The target is a SPOR domain-containing protein from Candidatus Woesearchaeota, shown here as a sequence that may be only one domain of it. SPOR domains are best known from bacteria, where many bind peptidoglycan.

Target sequence: MTGLEKIVKGEFFIRFDEGMLKEEQARELLESAGIEIIYHYITGVYQVKVPEKDYDSAFSKLEEMKEKKYIKSIEPVYRTNAF

The binder is an antibody Fv, a heavy and a light variable domain, each numbered sequentially along its own chain.

Starting design: VH: QVQLVQSGAEVKKPGSSVKVSCKASGYNFSRSAMHWVRQAPGQGLEWIGYIIPEYRYIEYNQKFKDKATITADESTNTAYMELSSLRSEDTAVYYCAREGRGLDYWGQGTLVTVSS VL: DIQMTQSPSTLSASVGDRVTITCSASSSVYYLHWYQQKPGKAPKLLIYTTSNLYSGVPARFSGSGSGTEFTLTISSLQPDDFATYYCHQTNYETLTFGQGTKVEVK

Computed backbone of the complex, before any changes:
């Protein structure tokens, strides 16, 4: 990370554990938690947005999925060009 | 008219490094993932990794994580891949490819030859 | 890593033939794509996500399958179709290609 990168508030890159979940199940888990799918890269990575409304509840559900090993990684989205 | 133009062929000695460039035009370079794929002579395709330039998000094929370094320069719409500690088995054509629904636009390829 | 195995490795055919190439995955995949490559050229995308024909690709090309078994079909082989074909999965971390199927003149 360079010092020029800024966090994009509420957005994350999510990688699911392929041994735990099928594609359809991963989408259903995100949707049921109220988490918006911004983009699904052909590499299997999801870019998601945790809504500002009920942020703590929705993010807590993401952390729960990671603790249960459904999610392999949650990484903040960074952008080099602000605004 | 999406276009990916790669740097020219390179002949390298074992143990050296090489940096291949891929200049993009005709689409939003920053928002689209750029992949790198290699093909050894007479062999199939092997995926190396990708970068999403806007986010500097990079993933590598585990096989290449200590071999390849992928970067991008948004100001020049150019992706780069540096290969280190070159060995003869790294001799291949290296392609950049843009992510659409699949890898829908490819560069012309860059032959890297590693020989003593 | 998911292994992708194509069959056959080489196929001899004549213009007008129906050509079928198969691709088997070691685990279930959802994102499976097909590419055509001619000697000295970069691959070209033919089919994305199993069965979707990419823009500008002739209708004689089609794809089908699900789970671990996928098929590329050329309904009536044309002279331009003699090439090597690759399947490619992009479902998980390592995006693996099949080893290729060469379609050559009988």
């Amino acid at each position: 990370m360079t010092g020029l990168e800024k966090i994009v508030k509420g957005e994350f890159f999510i990688r699911f554990d392929e041994g735990m979940l099928k594609e359809e199940q991963a989408r259903e888990l995100l949707e049921s938690a109220g988490i918006e799918i911004i983009y699904h890269y052909i590499t299997g990575v999801y870019q998601v947005k945790v809504p500002e409304k009920d942020y703590d509840s929705a993010f807590s559900k993401l952390e729960e999925m990671k603790e249960k090993k459904y999610i392999k990684s949650i990484e903040p989205v960074y952008r080099t060009n602000a605004f | 008219q999406v276009q990916l133009v790669q740097s020219g062929a390179e002949v390298k000695k074992p143990g050296s490094s090489v940096k291949v460039s891929c200049k993009a035009s005709g689409y939003n370079f920053s928002r689209s993932a750029m992949h790198w794929v290699r093909q050894a002579p007479g062999q199939g395709l092997e995926w190396i990794g990708y970068i999403i330039p806007e986010y500097r998000y990079i993933e590598y094929n585990q096989k290449f994580k200590d071999k390849a370094t992928i970067t991008a320069d948004e100001s020049t719409n150019t992706a780069y891949m540096e290969l280190s500690s070159l060995r003869s088995e790294d001799t291949a054509v290296y392609y950049c490819a843009r992510e659409g629904r699949g890898l829908d636009y490819w560069g012309q390829g860059t032959l890297v030859t590693v020989s003593s | 890593d998911i292994q992708m195995t194509q069959s056959p490795s080489t196929l001899s055919a004549s213009v007008g033939d129906r050509v079928t190439i198969t691709c088997s995955a070691s685990s279930s995949v959802y994102y499976l794509h097909w590419y055509q490559q001619k000697p000295g050229k970069a691959p070209k995308l033919l089919i994305y996500t199993t069965s979707n024909l990419y823009s500008g690709v002739p209708a004689r090309f089609s794809g089908s399958g699900s789970g671990t078994e996928f098929t590329l079909t050329i309904s009536s082989l044309q002279p331009d179709d003699f090439a090597t074909y690759y399947c490619h999965q992009t479902n998980y971390e390592t995006l693996t290609f099949g080893q290729g199927t060469k379609v050559e003149v009988k």

Every structure and every outcome described here is computed from predicted complexes judged at their interface; none has been measured in a laboratory.

In the starting model, the heavy chain covers most of the site. Its second CDR loop carries a dense row of contacts: Ile52 sits against target Phe13 and Tyr41, Glu54 forms a salt bridge with target Arg79, Tyr55 lies across target Phe13, Gln47, Val77 and Arg79 and hydrogen-bonds to Gln47, Arg56 pairs with target Glu5, Tyr57 rests on target Phe13 and Val45, and Glu59 pairs with target Arg15. Tyr50, in the same loop, hydrogen-bonds to target Thr43. From the third heavy loop, Glu99 reaches the backbone of target Ile42. The light chain closes the other side. Its Thr90 also hydrogen-bonds to the backbone of Ile42, Leu95 touches Thr43, Tyr31 meets target Glu23 and His40, and Glu93 lies against target Arg15 while forming a salt bridge with target Lys72. The site is therefore mixed, with a greasy centre around Phe13, Tyr41, Ile42 and Val45 and charged residues around it. This design is the first baseline.

The first step combines heavy E54W/E59D with light Y30M. With these three substitutions, the binder may well bind the target less avidly, so the baseline stays as it is. In the baseline, heavy Glu54 and Glu59 pair with target Arg79 and Arg15, while light Tyr30 only grazes target Glu23. The model does not place any of the new side chains reliably. Trp54 gives up a negative charge that faces an arginine, and this probably hurts, but the three changes cannot be told apart.

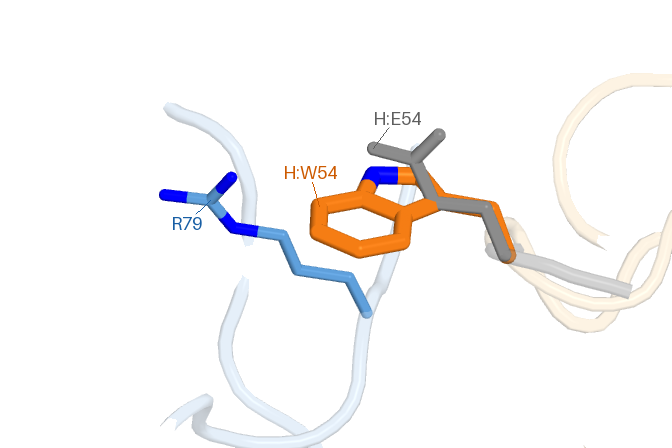
Heavy E54W, with the old side chain in gray, the new one in orange and target Arg79 in blue. The close-ups each come from a single predicted structure, whose polar contacts are dashed; the text counts only contacts that most of the models share.

The next step is heavy H35Q alone. Owing to H35Q, the complex is predicted to stay about as strong as before, and the baseline is kept. His35, in the first heavy loop, rests against target Ile42; Gln35 touches Ile42 and Thr43 only lightly, and heavy Glu54 loses some of its packing against target Arg79. One polar side chain replaces another here, which may be why so little changes.

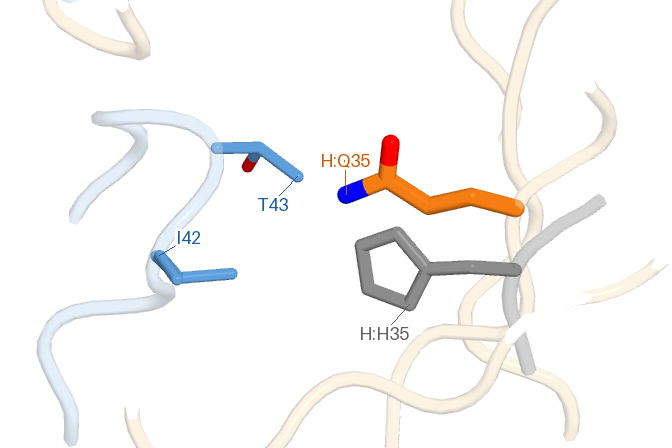
Heavy H35Q beside target Ile42 and Thr43.

Light T90E follows, also alone. The T90E mutation is expected to compromise affinity for the target, and the baseline does not change. Thr90, in the third light loop, is small, and it both touches target Ile42 and hydrogen-bonds to its backbone. The position of Glu90 is uncertain in the model. A likely reason for the loss is that a larger, charged side chain suits the space beside an isoleucine poorly.

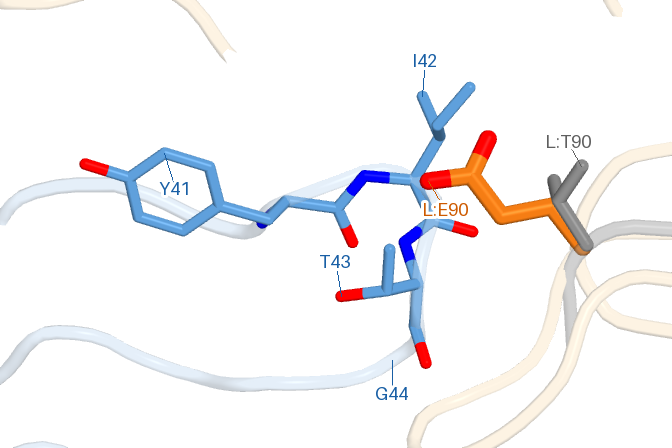
Light T90E laid onto the earlier design's pose, near target Tyr41, Ile42, Thr43 and Gly44.

Now heavy Y50N is paired with light L95Q. With Y50N/L95Q, the binder may well bind the target less avidly, and the baseline stands. Both original residues meet target Thr43: Tyr50 through packing and a hydrogen bond, Leu95 through packing. Neither replacement is placed with confidence. Both are polar, and Asn is also much smaller than Tyr, so lost contact area is a plausible cause, though the step does not show which change matters more.

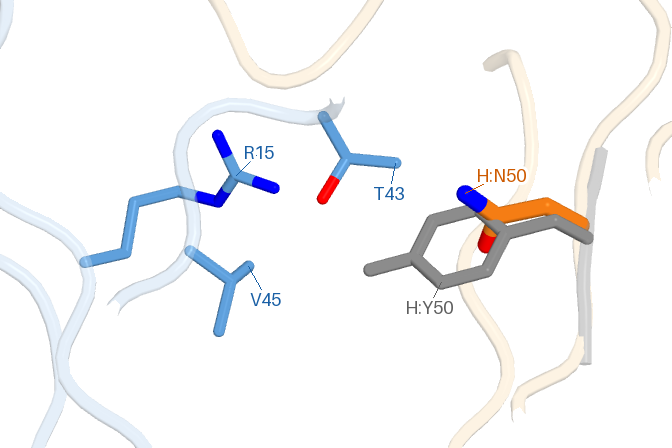
Heavy Y50N, with target Arg15, Thr43 and Val45.

The next step joins heavy R56S with light Y30E/T94P. Owing to this trio, the complex is predicted to weaken, and the baseline is retained. Heavy Arg56 starts with a salt bridge to target Glu5 and a contact with Thr80; light Tyr30 lies at the edge near Glu23, and light Thr94 has no steady contact with the target. None of the new side chains has a dependable position. Serine cannot replace arginine's charge beside Glu5, which may contribute, but the blame cannot be divided among the three.

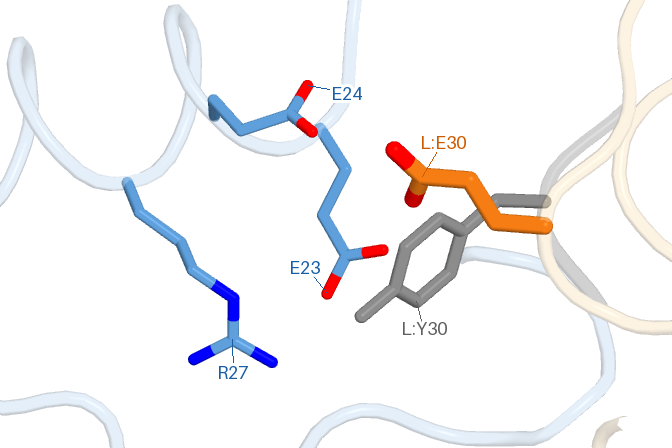
Light Y30E, with target Glu23, Glu24 and Arg27.

Three heavy-chain substitutions come next, Y57H/E99M/R101K. The Y57H/E99M/R101K mutation is predicted to compromise affinity for the target, leaving the baseline unchanged. Tyr57 sits on target Phe13 and Val45, Glu99 hydrogen-bonds to the backbone of Ile42, and Arg101 only brushes Ile42. The model is unsure of all three replacements. Methionine cannot make the hydrogen bond that Glu99 makes, and histidine is smaller and more polar than tyrosine; either could matter, and the step does not separate them.

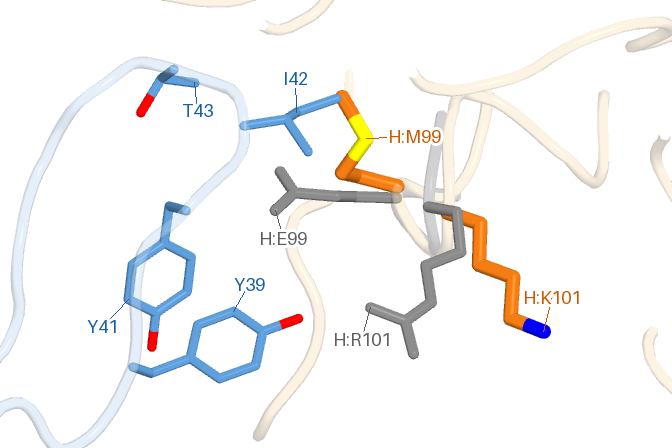
Heavy E99M and R101K laid onto the earlier design's pose, near target Tyr39, Tyr41, Ile42 and Thr43.

Light E93F is tried by itself. With E93F, the binder may well bind the target much more avidly, and the variant becomes the new baseline. Glu93 touches target Arg15 and forms a salt bridge with Lys72. Phe93 keeps the Arg15 contact but gives up the salt bridge, and the hydrogen bond from light Thr90 to the Ile42 backbone also disappears. The gain therefore comes despite two lost polar contacts. A broad aromatic ring against the arginine side chain is probably worth more here than the charge pair.

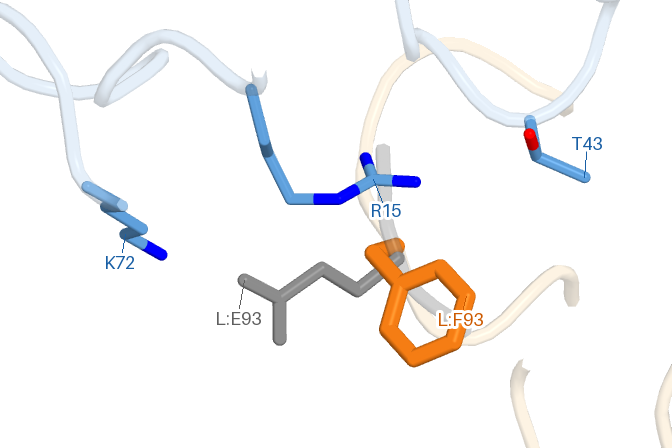
Light E93F, with target Arg15, Thr43 and Lys72.

On this new baseline, heavy R56N/Y57F is combined with light N91S. Owing to these three substitutions, the complex is predicted to strengthen, and they are carried forward. Arg56 has by now only slight contact with target Glu5 and Thr80, whereas Asn56 hydrogen-bonds to Glu5. Phe57 keeps Tyr57's contacts with Phe13 and Val45, and Ser91, like Asn91, stays at the fringe near Glu18. Light Phe93 also gains contact with Thr43. Phe57 suggests that the hydroxyl of Tyr57 is not needed in this greasy spot, but credit for the gain belongs to the set.

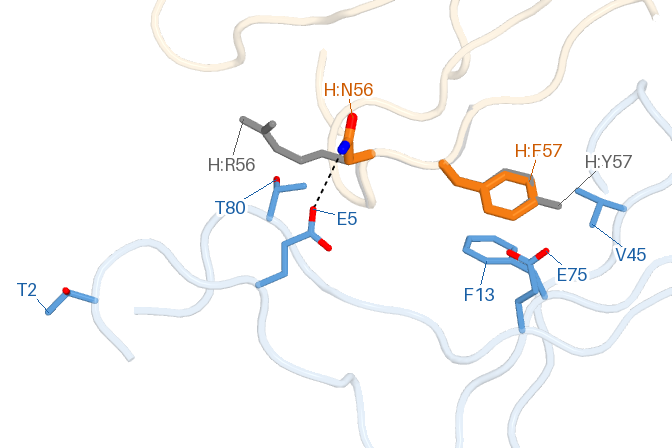
Heavy Y57F and R56N, with target Thr2, Glu5, Phe13, Val45, Glu75 and Thr80.

Heavy Y55R is the next single change. The Y55R mutation is predicted to compromise affinity for the target severely, and the baseline stays. Tyr55 spans Phe13, Gln47, Val77 and Arg79 and hydrogen-bonds to Gln47. Arg55 keeps Phe13 and Val77 and finds a new salt bridge with target Glu11, while heavy Ala33 gains contact with Tyr41. Against that, the Gln47 and Arg79 contacts go, along with the salt bridge between heavy Glu54 and Arg79. Placing a positive charge near Arg79 is a likely part of the problem.

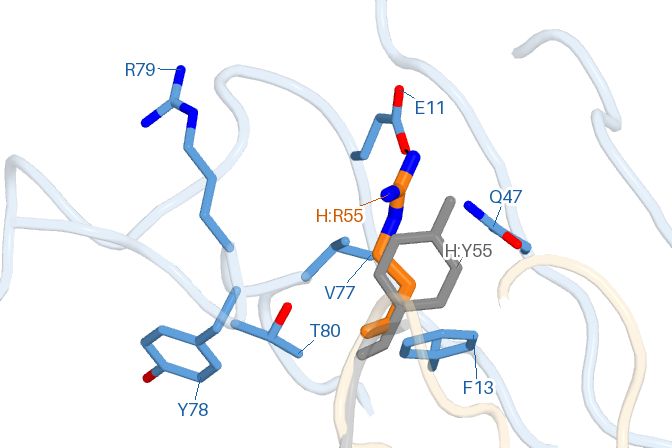
Heavy Y55R, with target Glu11, Phe13, Gln47, Val77, Tyr78, Arg79 and Thr80.

The same position is tested again in heavy Y55M/N56G. With Y55M/N56G, the binder may well bind the target far less avidly, and the baseline holds. Met55 still covers Phe13 and Val77 but loses Gln47 and Arg79, while Gly56 gives up the hydrogen bond to Glu5 and keeps only a faint touch on Thr80. Methionine is greasy but has neither a ring nor a hydroxyl, which may explain part of the loss; the glycine may explain the rest.

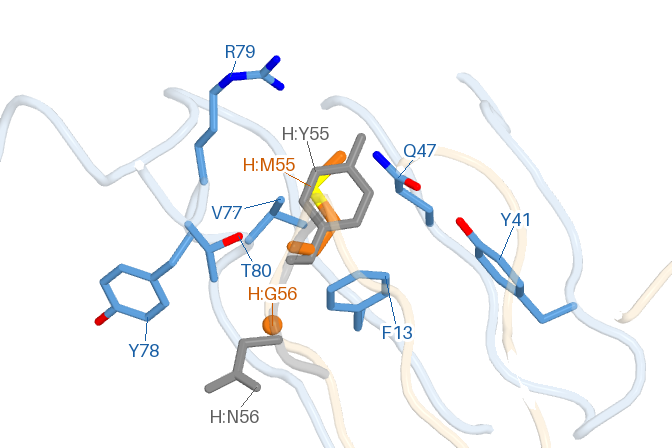
Heavy Y55M and N56G, with target Phe13, Tyr41, Gln47, Val77, Tyr78, Arg79 and Thr80.

Light F93D then returns an acid to position 93. Owing to F93D, the complex is predicted to weaken greatly, and the baseline is kept. Phe93 touches Arg15 and Thr43, and its backbone hydrogen-bonds to Glu18. Asp93 still meets Arg15 and regains a salt bridge with Lys72, and light Thr90 recovers its hydrogen bond to the Ile42 backbone, yet the contacts with Thr43 and Glu18 are gone. As with the earlier glutamate, the charge pair does not seem to make up for the missing ring.

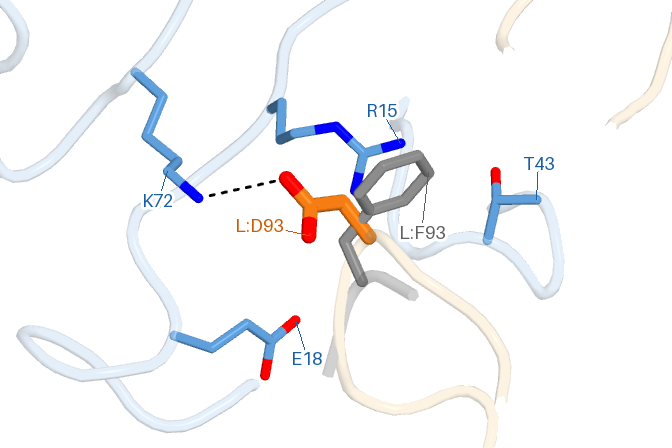
Light F93D, with target Arg15, Glu18, Thr43 and Lys72.

Heavy G102L is joined with light Y30E, a change already seen in other company. The G102L/Y30E mutation is predicted to boost affinity for the target, and both substitutions enter the baseline. Gly102 hardly meets Ile42, whereas Leu102 rests firmly against it. Light Tyr30 only skims Glu23, whereas Glu30 contacts Lys22 and hydrogen-bonds to the backbone of Glu23. A greasy side chain on isoleucine and an acid beside a lysine are both sensible matches, though the pair shares the credit.

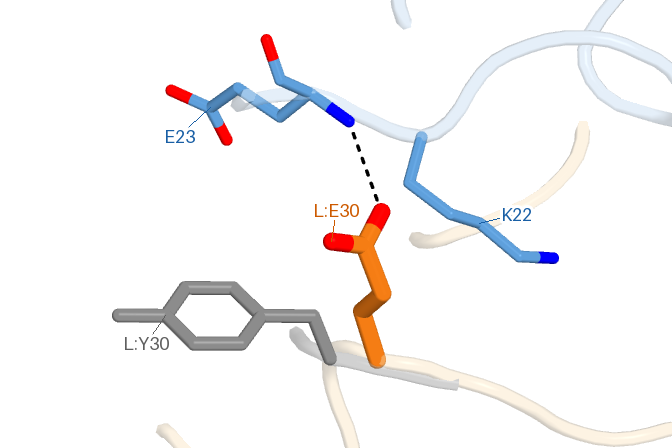
Light Y30E, with target Lys22 and Glu23.

Next come heavy N56R/F57H and light F93L. With these three, the binder may well bind the target far less avidly, so the baseline stays. Arg56 keeps the Thr80 contact that Asn56 has in this baseline. His57 holds Phe13 but loses Val45, and Leu93 keeps Arg15 and Thr43 without the backbone hydrogen bond to Glu18. Elsewhere, heavy Glu54 loses its backbone hydrogen bonding to Thr80, and heavy Tyr55 its contact with Arg79. Swapping two aromatic rings for a more polar ring and a smaller aliphatic chain probably costs contact, but no single change can be blamed.

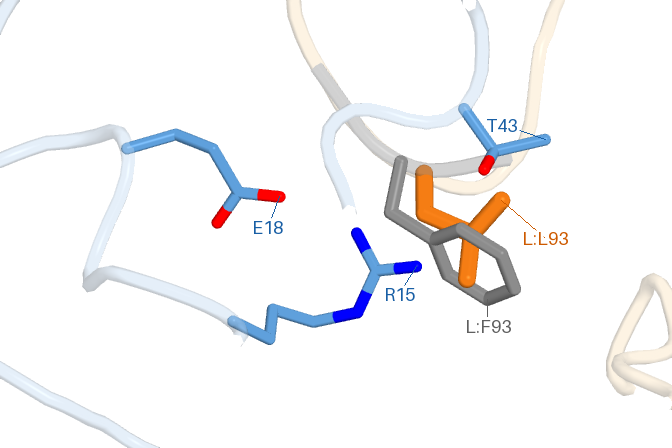
Light F93L, with target Arg15, Glu18 and Thr43.

Heavy E59L/E99P is then combined with light F93Y. Owing to this trio, the complex is predicted to weaken greatly, and the baseline is unchanged. Glu59 pairs with Arg15, Glu99 holds the Ile42 backbone and touches Tyr41, and Phe93 sits on Arg15 and Thr43. The model cannot settle any of the replacements. Leucine and proline both remove a negative charge, and the loss of Glu59's pairing with Arg15 is a reasonable suspect; whether Tyr93 does harm remains open.

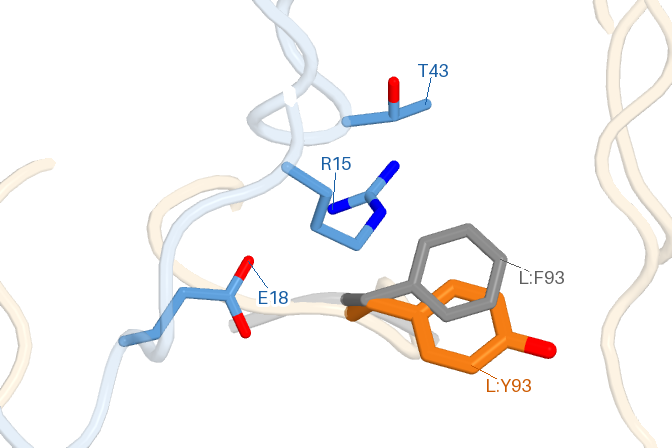
Light F93Y laid onto the earlier design's pose, near target Arg15, Glu18 and Thr43.

Heavy F57D is made alone. The F57D mutation is predicted to compromise affinity for the target severely, and the baseline remains. Phe57 lies on Phe13 and Val45, and Asp57 has no reliable position. A small, charged side chain is a poor partner for two greasy residues, which is the likely reason.

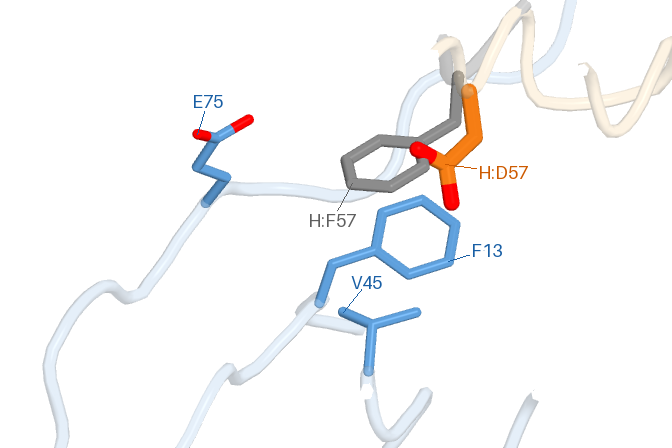
Heavy F57D laid onto the earlier design's pose, near target Phe13, Val45 and Glu75.

The best design overall is thus the baseline reached with G102L/Y30E. It carries heavy R56N/Y57F/G102L and light Y30E/N91S/E93F, and it is predicted to be far better than the start.

Final design: VH: QVQLVQSGAEVKKPGSSVKVSCKASGYNFSRSAMHWVRQAPGQGLEWIGYIIPEYNFIEYNQKFKDKATITADESTNTAYMELSSLRSEDTAVYYCAREGRLLDYWGQGTLVTVSS VL: DIQMTQSPSTLSASVGDRVTITCSASSSVEYLHWYQQKPGKAPKLLIYTTSNLYSGVPARFSGSGSGTEFTLTISSLQPDDFATYYCHQTSYFTLTFGQGTKVEVK

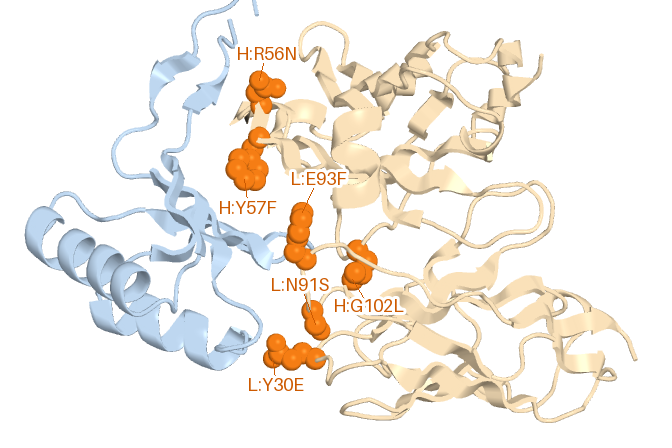
The whole final complex, with the target in pale blue, the binder in pale orange and the side chains that differ from the start as orange spheres.

Taken together, the predictions favor a binder that puts flat or greasy side chains at the centre of this site and acids opposite its basic residues. The clearest evidence comes from single changes. Light position 93 wants phenylalanine against Arg15 and Thr43: glutamate and aspartate both fare much worse despite their salt bridge with Lys72, while leucine and tyrosine are tested only in company. Heavy position 57 wants an aromatic, nonpolar face on Phe13 and Val45; aspartate is to be avoided, and histidine appears only in sets that lose. Heavy position 55 favors tyrosine, which spans Phe13, Gln47, Val77 and Arg79; arginine does badly there, and methionine does too, though alongside another change. Light position 90 favors a small threonine beside Ile42 over glutamate, while heavy position 35 tolerates glutamine.

Other lessons are less certain. Heavy Glu54 and Glu59, facing Arg79 and Arg15, and heavy Glu99, holding the Ile42 backbone, look worth keeping, as do heavy Tyr50 and light Leu95 at Thr43, but each was changed only together with others. Leucine at heavy 102 and glutamate at light 30 help as a pair, and that glutamate also appears in a losing set. Heavy position 56 stays unresolved: asparagine belongs to a winning set, yet no step tests it alone.